The target is the damage-inducible protein DinB from bacteria, and the binder is a nanobody; both are numbered sequentially along the chains shown.

Target sequence: MSDPAIPLEEFDQEMDSTRRLLERVPSEKGPWKPHEKSFPLGHLAQLVSWMPGWIASTLRETELDFEKTDVEYSFEPTETLLEIMEKGARESRRALQEVTGQELDVEWTLRSGDFVMYSAPRRVAARGHLNHLIHHRGQLTVYLRLLDVPLPPIYGPTADER

Starting nanobody: EVQLVESGGGLVQPGGSLRLSCAASGRWDEFNAFGWFRQAPGKGRELVASISMDRDTTYYPDSVEGRFTISRDNAKRMVYLQMNSLRAEDTAVYYCAALRIDFGSSVEKYWGQGTQVTVSS

This is the structural model for those sequences.
């Protein structure tokens, strides 16, 4: 039997940690940046809110084509970001429950029209999306610290919470 | 300003080899991927190779898999296409292309002027 792309217990734990951090985002400070070359807080938080749903898309579609998407960054209230995150997490949890080993071996492609940028089996791409989320979630903790927002525990206690 | 300049095209017999080069200037560190496209007379443009800039992940369509190899040299800011076992069907104008993604939502593409490859017996 093929190994699952992401065990459900792991997925649930990572979504819970993501939720705890997103709810702390001070969305009124969305335009703030730690550096002129850095992503604004609100855009980083929005990206974090979208990424749980990318797992479902990867398990149910064979590609993402940037020419067929019209999603743009915007500054949204924290409640809206949480709603987006929760919806994506529910969809991805269901997709992870339903996907077969054979379906995980299907190639998934990231493209912009005829320009293919990345192609890999779904199991690799889906794991990549979770890793990508964890990376940006880590960036978000630094943003929040710089803004003096208390941090929840993620993989253990913080200076603010045990 | 971004400029992509191809070189290395020419006339070659079936079974032969050519190496195309693409000199890139401007914004090299901002590109997410480079690709080689070709366009034969009366046909649409098609991708024949791409390489990601972060991990050198390559992609080839079935028509050239095993015969074409994309590579890059960061120090020289060059992208290459090694074409082996060439066939008449590979005759086309070959274009170097670069792609930049702004945090995963908007995409900018840049194109060279093209170099002719002719495979003829």
């Amino acid at each position: 039997m093929s190994d699952p792309a992401i065990p459900l217990e792991e997925f649930d734990q990572e979504m819970d940690s993501t939720r705890r951090l997103l709810e702390r985002v001070p969305s009124e400070k969305g335009p703030w940046k730690p550096h002129e070359k850095s992503f604004p807080l609100g855009h980083l938080a929005q990206l974090v809110s979208w990424m749980p749903g990318w797992i479902a898309s990867t398990l149910r579609e064979t590609e993402l084509d940037f020419e067929k998407t019209d999603v743009e960054y915007s500054f949204e209230p924290t409640e809206t970001l949480l709603e987006i995150m929760e919806k994506g997490a529910r969809e991805s949890r269901r997709a992870l429950q339903e996907v077969t080993g054979q379906e995980l071996d299907v190639e998934w492609t990231l493209r912009s029209g005829d320009f293919v940028m990345y192609s890999a089996p779904r199991r690799v791409a889906a794991r990549g999306h979770l890793n990508h989320l964890i990376h940006h979630r880590g960036q978000l903790t630094v943003y929040l610290r710089l803004l003096d927002v208390p941090l929840p525990p993620i993989y253990g206690p913080t200076a603010d919470e045990r | 300003e971004v400029q992509l300049v191809e070189s290395g095209g020419g006339l070659v017999q079936p079974g032969g080899s050519l190496r195309l080069s693409c000199a890139a200037s401007g914004r090299w560190d901002e590109f997410n991927a480079f690709g080689w496209f070709r366009q034969a007379p009366g046909k649409g443009r098609e991708l024949v190779a791409s390489i990601s800039m972060d991990r050198d992940t390559t992609y080839y369509p079935d028509s050239v898999e095993g015969r074409f190899t994309i590579s890059r040299d960061n120090a020289k800011r060059m992208v290459y296409l090694q074409m082996n076992s060439l066939r008449a069907e590979d005759t086309a104008v070959y274009y170097c292309a670069a792609l930049r993604i702004d945090f995963g939502s908007s995409v900018e593409k840049y194109w060279g002027q093209g170099t002719q490859v002719t495979v003829s017996s």

Every structure described here was modelled, and every verdict on binding was read from those models; nothing was measured. Each candidate altered the parent, meaning the best design up to that point.

The first candidate carried K109W, near the end of CDR3. In the parent, K109 formed a salt bridge with the target's E67, hydrogen-bonded to the side chain and backbone of S112, and lay against S112. The edit was predicted to weaken binding greatly, and the parent was kept. The model gave no trustworthy placement for W109, so its new contacts cannot be read. The bulk of tryptophan may not have fitted where the slimmer lysine had lain.

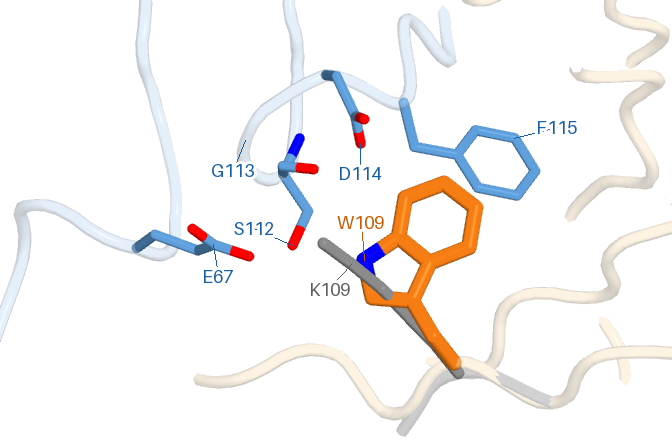
Close-up of K109W, with the old side chain in gray, the new one in orange, and target residues E67, S112, G113, D114 and F115 in blue. Throughout, dashed lines are the polar contacts of just the one model drawn; the text counts only contacts that most of the models share.

F103P came next, in the middle of CDR3, where the parent's F103 rested its ring against F39 and Y73 of the target. The prediction hardly moved, and the parent stayed in place. P103 kept only marginal contact with F39 and Y73, while the binder's R55 in CDR2 now lay against the target's Y118. That new contact may have offset the lost aromatic surface.

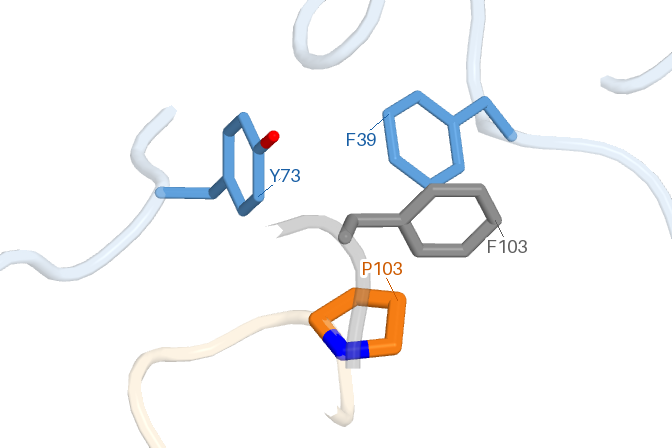
Close-up of F103P with target residues F39 and Y73.

The next candidate joined two CDR3 edits, I101V + F103L. I101 sat against the target's F66 and M117, and F103 against F39 and Y73. The modelled interaction was about as strong as before, so neither edit was carried forward. V101 held both of its predecessor's contacts; L103 kept F39 and made a hydrogen bond from its backbone to Y73. Both replacements were still greasy, which probably explains why so little changed.

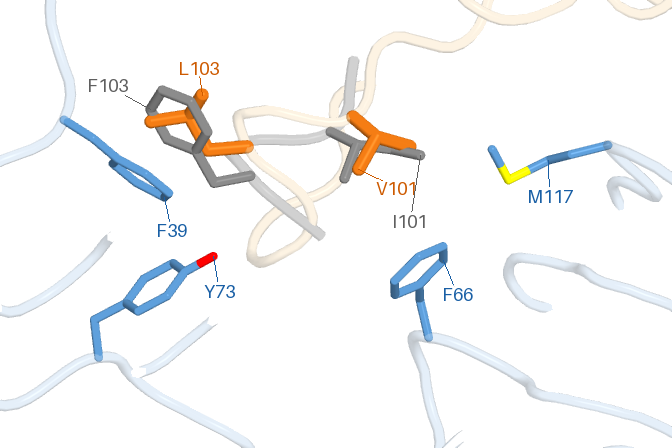
Close-up of I101V + F103L with target residues F39, F66, Y73 and M117.

F103G removed the side chain at position 103 altogether, and with it any means of covering F39 and Y73 as the phenylalanine had. This candidate came out ahead in the prediction and became the new parent. G103 itself had no steady contact with the target, but its neighbor S105 now packed against T69, hydrogen-bonded to the backbone of T69, and paired backbone to backbone with V71. Glycine's flexibility may have let the loop settle closer, something neither proline nor leucine would offer.

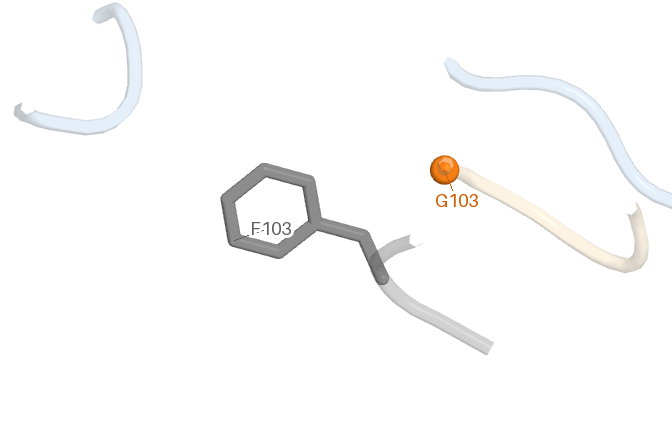
Close-up of F103G, the old binder laid onto the new pose, with no target residue near enough to be drawn.

R55K + I101L followed. In the parent, R55 of CDR2 packed against the target's Y118, and I101 of CDR3 against F66. The pair was predicted to weaken binding greatly, and the parent was retained. K55 hydrogen-bonded to the backbone of S119 instead, and L101 touched both F66 and M117, yet the whole binder shifted. In the new pose the framework residue R45 lost its salt bridge with the target's D114. The local contacts look adequate, so the shift is the likelier cause, and which edit provoked it is unknown.

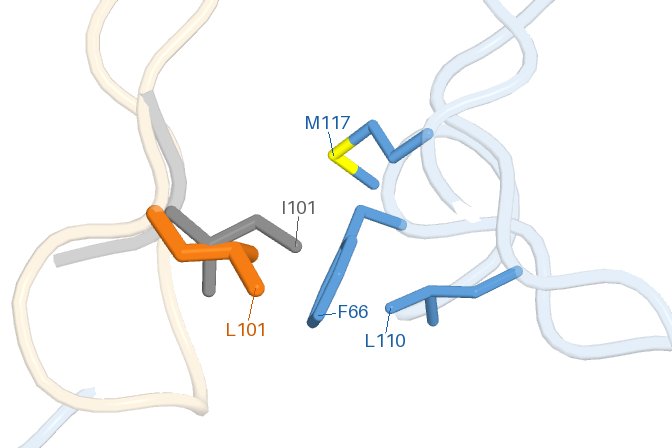
Close-up of I101L, the old binder laid onto the new pose, with target residues F66, L110 and M117.

The following candidate combined S50L in CDR2 with A98P at the start of CDR3. S50 hydrogen-bonded to the backbone of the target's V116, while A98 only grazed F115. Binding was predicted to be far weaker, and both edits were dropped. No dependable pose emerged for either new residue. Leucine cannot make the serine's hydrogen bond and proline stiffens the chain, so either could be to blame.

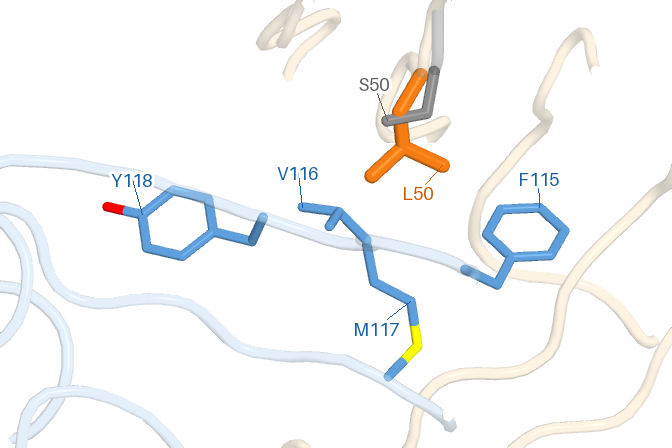
Close-up of S50L with target residues F115, V116, M117 and Y118.

A33T changed a CDR1 residue whose small side chain lay against F115 and M117 of the target. The modelled interaction stayed level, and the parent was unchanged. T33 kept both contacts; around it, the binder's A97 and K109 gained contact with F115, while V107 let go of S112. Threonine is only slightly larger than alanine, which fits so mild an effect.

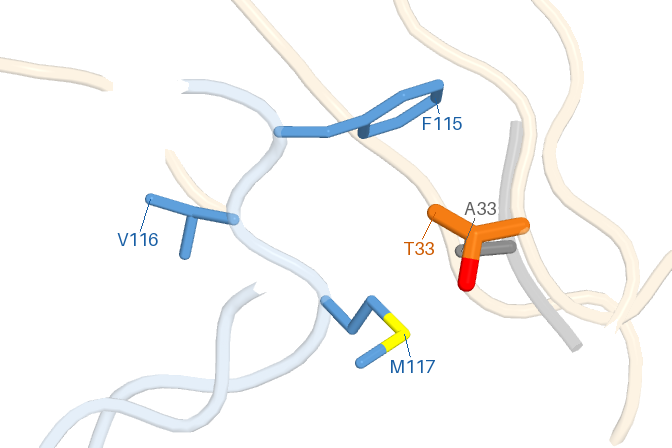
Close-up of A33T with target residues F115, V116 and M117.

F34P + A97N altered one residue in CDR1 and one in CDR3, each having only a marginal contact with the target's F115. This candidate fell far behind in the prediction, and the parent stood. Neither P34 nor N97 could be placed with confidence. Such slight contacts can hardly account for so large a loss; proline may have disturbed the shape of CDR1, though asparagine's polarity beside F115 could also have hurt.

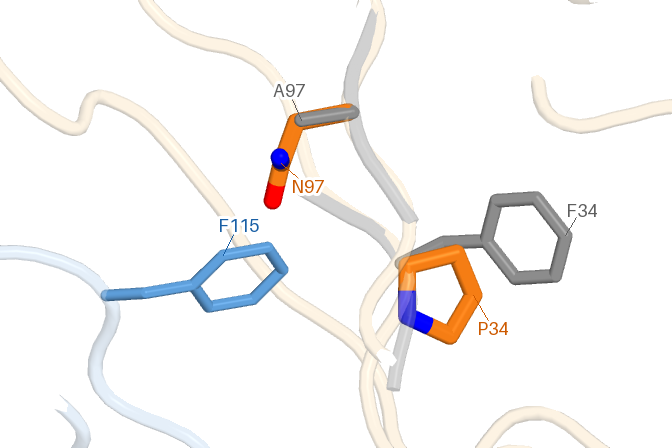
Close-up of F34P + A97N with target residue F115.

With S105N, attention returned to the CDR3 serine that packed against F66 and T69, hydrogen-bonded to the backbones of T69 and V71, and paired with V71 through its own backbone. The prediction showed no real difference, and the serine was kept. N105 touched only F66, so the lost hydrogen bonds apparently mattered little. That also casts doubt on how much they had contributed to the gain from F103G.

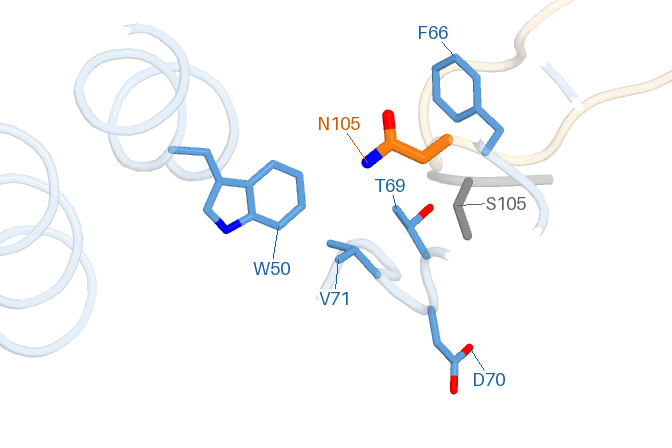
Close-up of S105N with target residues W50, F66, T69, D70 and V71.

S105T was tried at the same place, against the same set of contacts. Again the modelled binding held steady, and again the parent was retained. T105 kept a side-chain hydrogen bond to the backbone of V71 and little else. Serine, asparagine and threonine are all small and polar, and the model scarcely distinguished among them here.

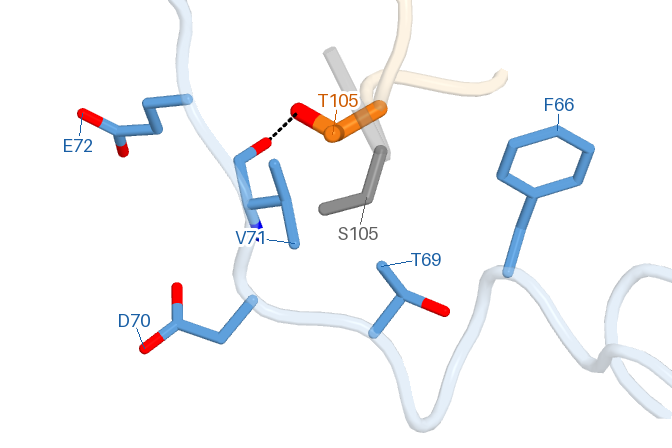
Close-up of S105T with target residues F66, T69, D70, V71 and E72.

L99F + G104R changed two more CDR3 positions. L99 packed against the target's F115 and M117, while G104 only skimmed F66, V71 and Y73. Binding was predicted to weaken greatly, and neither edit was adopted. The model was not confident about where F99 or R104 would lie. Both newcomers are much bulkier than what they replaced, so crowding is plausible, but the pair cannot be untangled.

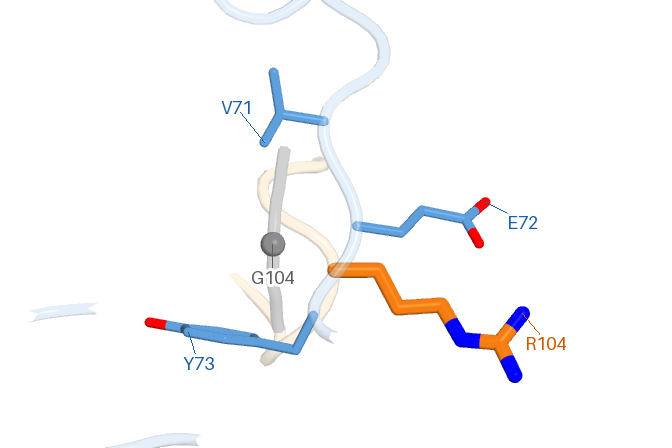
Close-up of G104R with target residues V71, E72 and Y73.

A33V + S52N paired a CDR1 edit with one in CDR2. A33 sat against F115 and M117, and S52 had only a faint contact with M117. The candidate was predicted to strengthen binding and became the parent. V33 held the same two contacts, and N52 gained a hydrogen bond from its side chain to the backbone of M117. Other changes, with A97 and K109 reaching F115 and V107 leaving S112, had also accompanied A33T without benefit. Valine's extra greasy surface or the new hydrogen bond may therefore be responsible, but neither edit was tested alone.

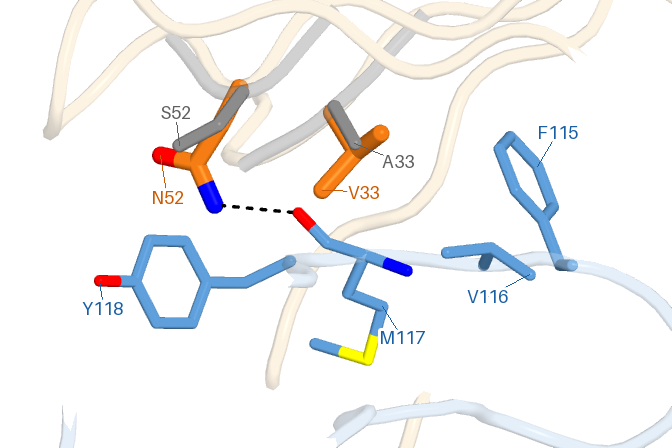
Close-up of A33V + S52N with target residues F115, V116, M117 and Y118.

L99Y replaced the CDR3 leucine, still lodged against F115 and M117, with a larger aromatic residue. The modelled interaction became far weaker, and L99 was kept. No reliable position for Y99 was found. Tyrosine was probably too large for the space leucine had filled.

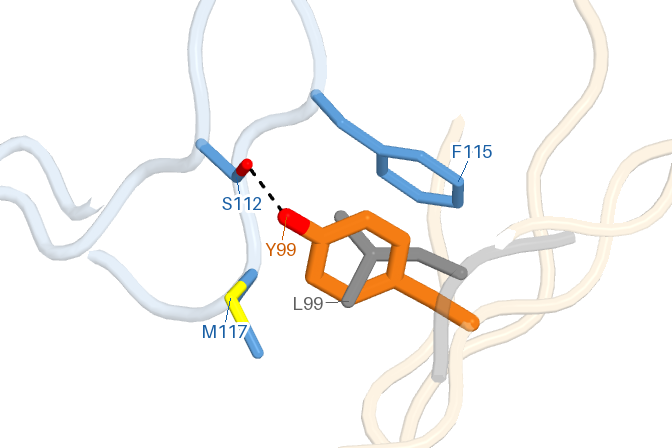
Close-up of L99Y with target residues S112, F115 and M117.

L99I tested a residue of leucine's own size at that position, facing the same F115 and M117. The prediction came out level, and the parent was not replaced. I99 kept both contacts; the binder's framework residue L47 gained F115 as K109 lost it. Similar size and greasiness probably made the two interchangeable.

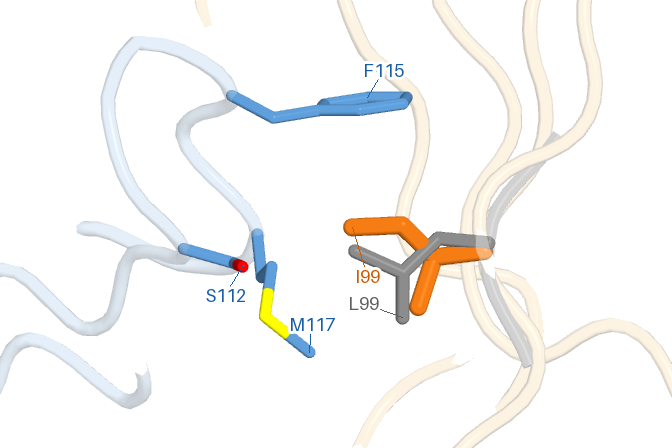
Close-up of L99I with target residues S112, F115 and M117.

G104E + S105I changed neighbors in CDR3: G104, with its slight contacts to F66, V71 and Y73, and S105, with its packing on F66 and T69 and its hydrogen bonds to T69 and V71. The pair came out ahead in the prediction and was carried forward. E104 hydrogen-bonded to the target's H132 and H136 and packed against H136 and the target's L47, while I105 nestled among W50, V71, E72 and Y73. G103 also gained a backbone hydrogen bond to Y73. These gains accompanied the loss of R45's salt bridge with D114 and of I101's contact with F66. An acid beside histidines and a greasy side chain beside W50 both make chemical sense, but their shares cannot be separated.

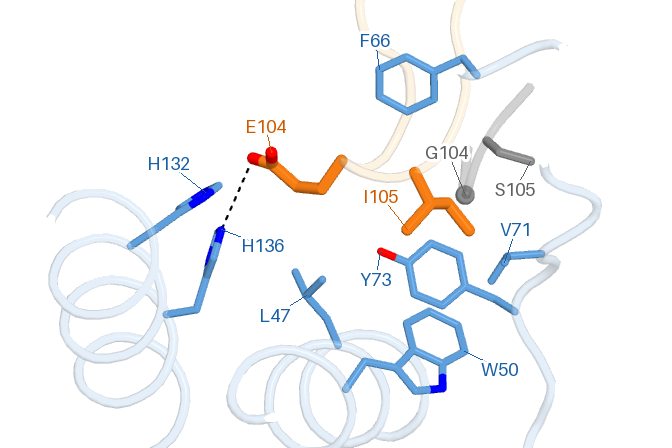
Close-up of G104E + S105I with target residues L47, W50, F66, V71, Y73, H132 and H136.

F34Y + S106G joined a CDR1 edit to one in CDR3. F34 only brushed the target's F115, and S106 only brushed F66. The candidate was predicted to bind less well, and the parent remained. Y34 touched F115 as lightly as before, and G106 had no steady contact. So little contact was lost that it does not explain the drop; glycine may have loosened the loop.

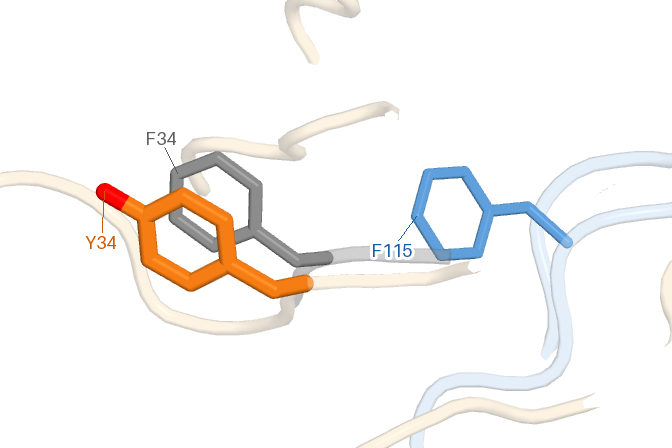
Close-up of F34Y with target residue F115.

F34Y + K109L kept the CDR1 edit and paired it with the loss of the CDR3 lysine, which still held its salt bridge with E67 and its hydrogen bonds to S112. Predicted binding was essentially unchanged, and the parent stood. L109 packed against F115 instead, and the binder's S50 also reached F115. Greasy contact may have made up for the lost charge.

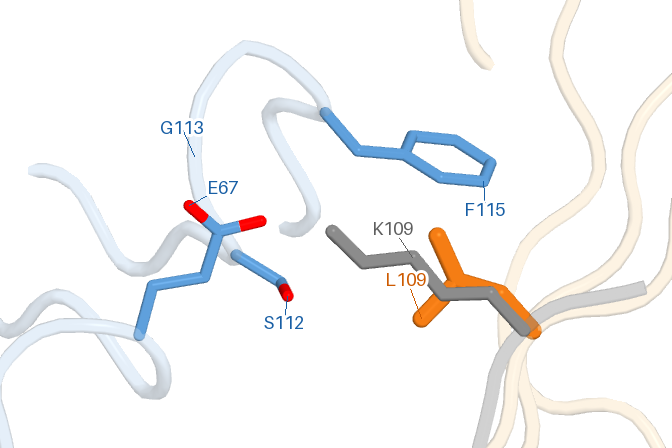
Close-up of K109L with target residues E67, S112, G113 and F115.

The best design was therefore the one carrying A33V, S52N, F103G, G104E and S105I, predicted to bind far better than the starting nanobody.

Final nanobody: EVQLVESGGGLVQPGGSLRLSCAASGRWDEFNVFGWFRQAPGKGRELVASINMDRDTTYYPDSVEGRFTISRDNAKRMVYLQMNSLRAEDTAVYYCAALRIDGEISVEKYWGQGTQVTVSS

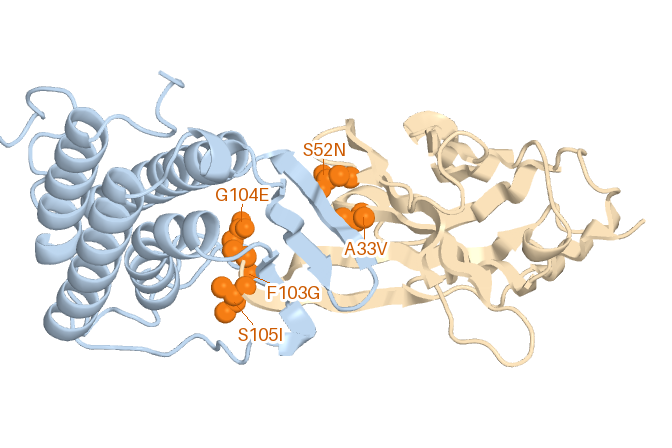
The whole final complex, with the target in pale blue, the binder in pale orange, and the side chains that differ from the start as orange spheres.

For this target, the predictions favor a binder that covers the greasy strand around F115, V116 and M117 with compact side chains. Leucine or isoleucine served at position 99, where tyrosine failed badly; valine at 33 belonged to an improved pair. Polar side chains at 50 and 52 can hydrogen-bond to the strand's backbone, although neither position was tested alone. Glycine was the best of four residues tried at 103. Beyond it, an acid at 104 facing H132 and H136, and a greasy residue at 105 near W50 and Y73, helped as a pair, whereas small polar residues at 105 made little difference. Position 109 suited lysine, beside E67 and S112, and apparently tolerated leucine, but not tryptophan. The predictions also advise caution with proline at 34 or 98, arginine at 104, glycine at 106, and changes to R55, though each was tried only alongside another edit.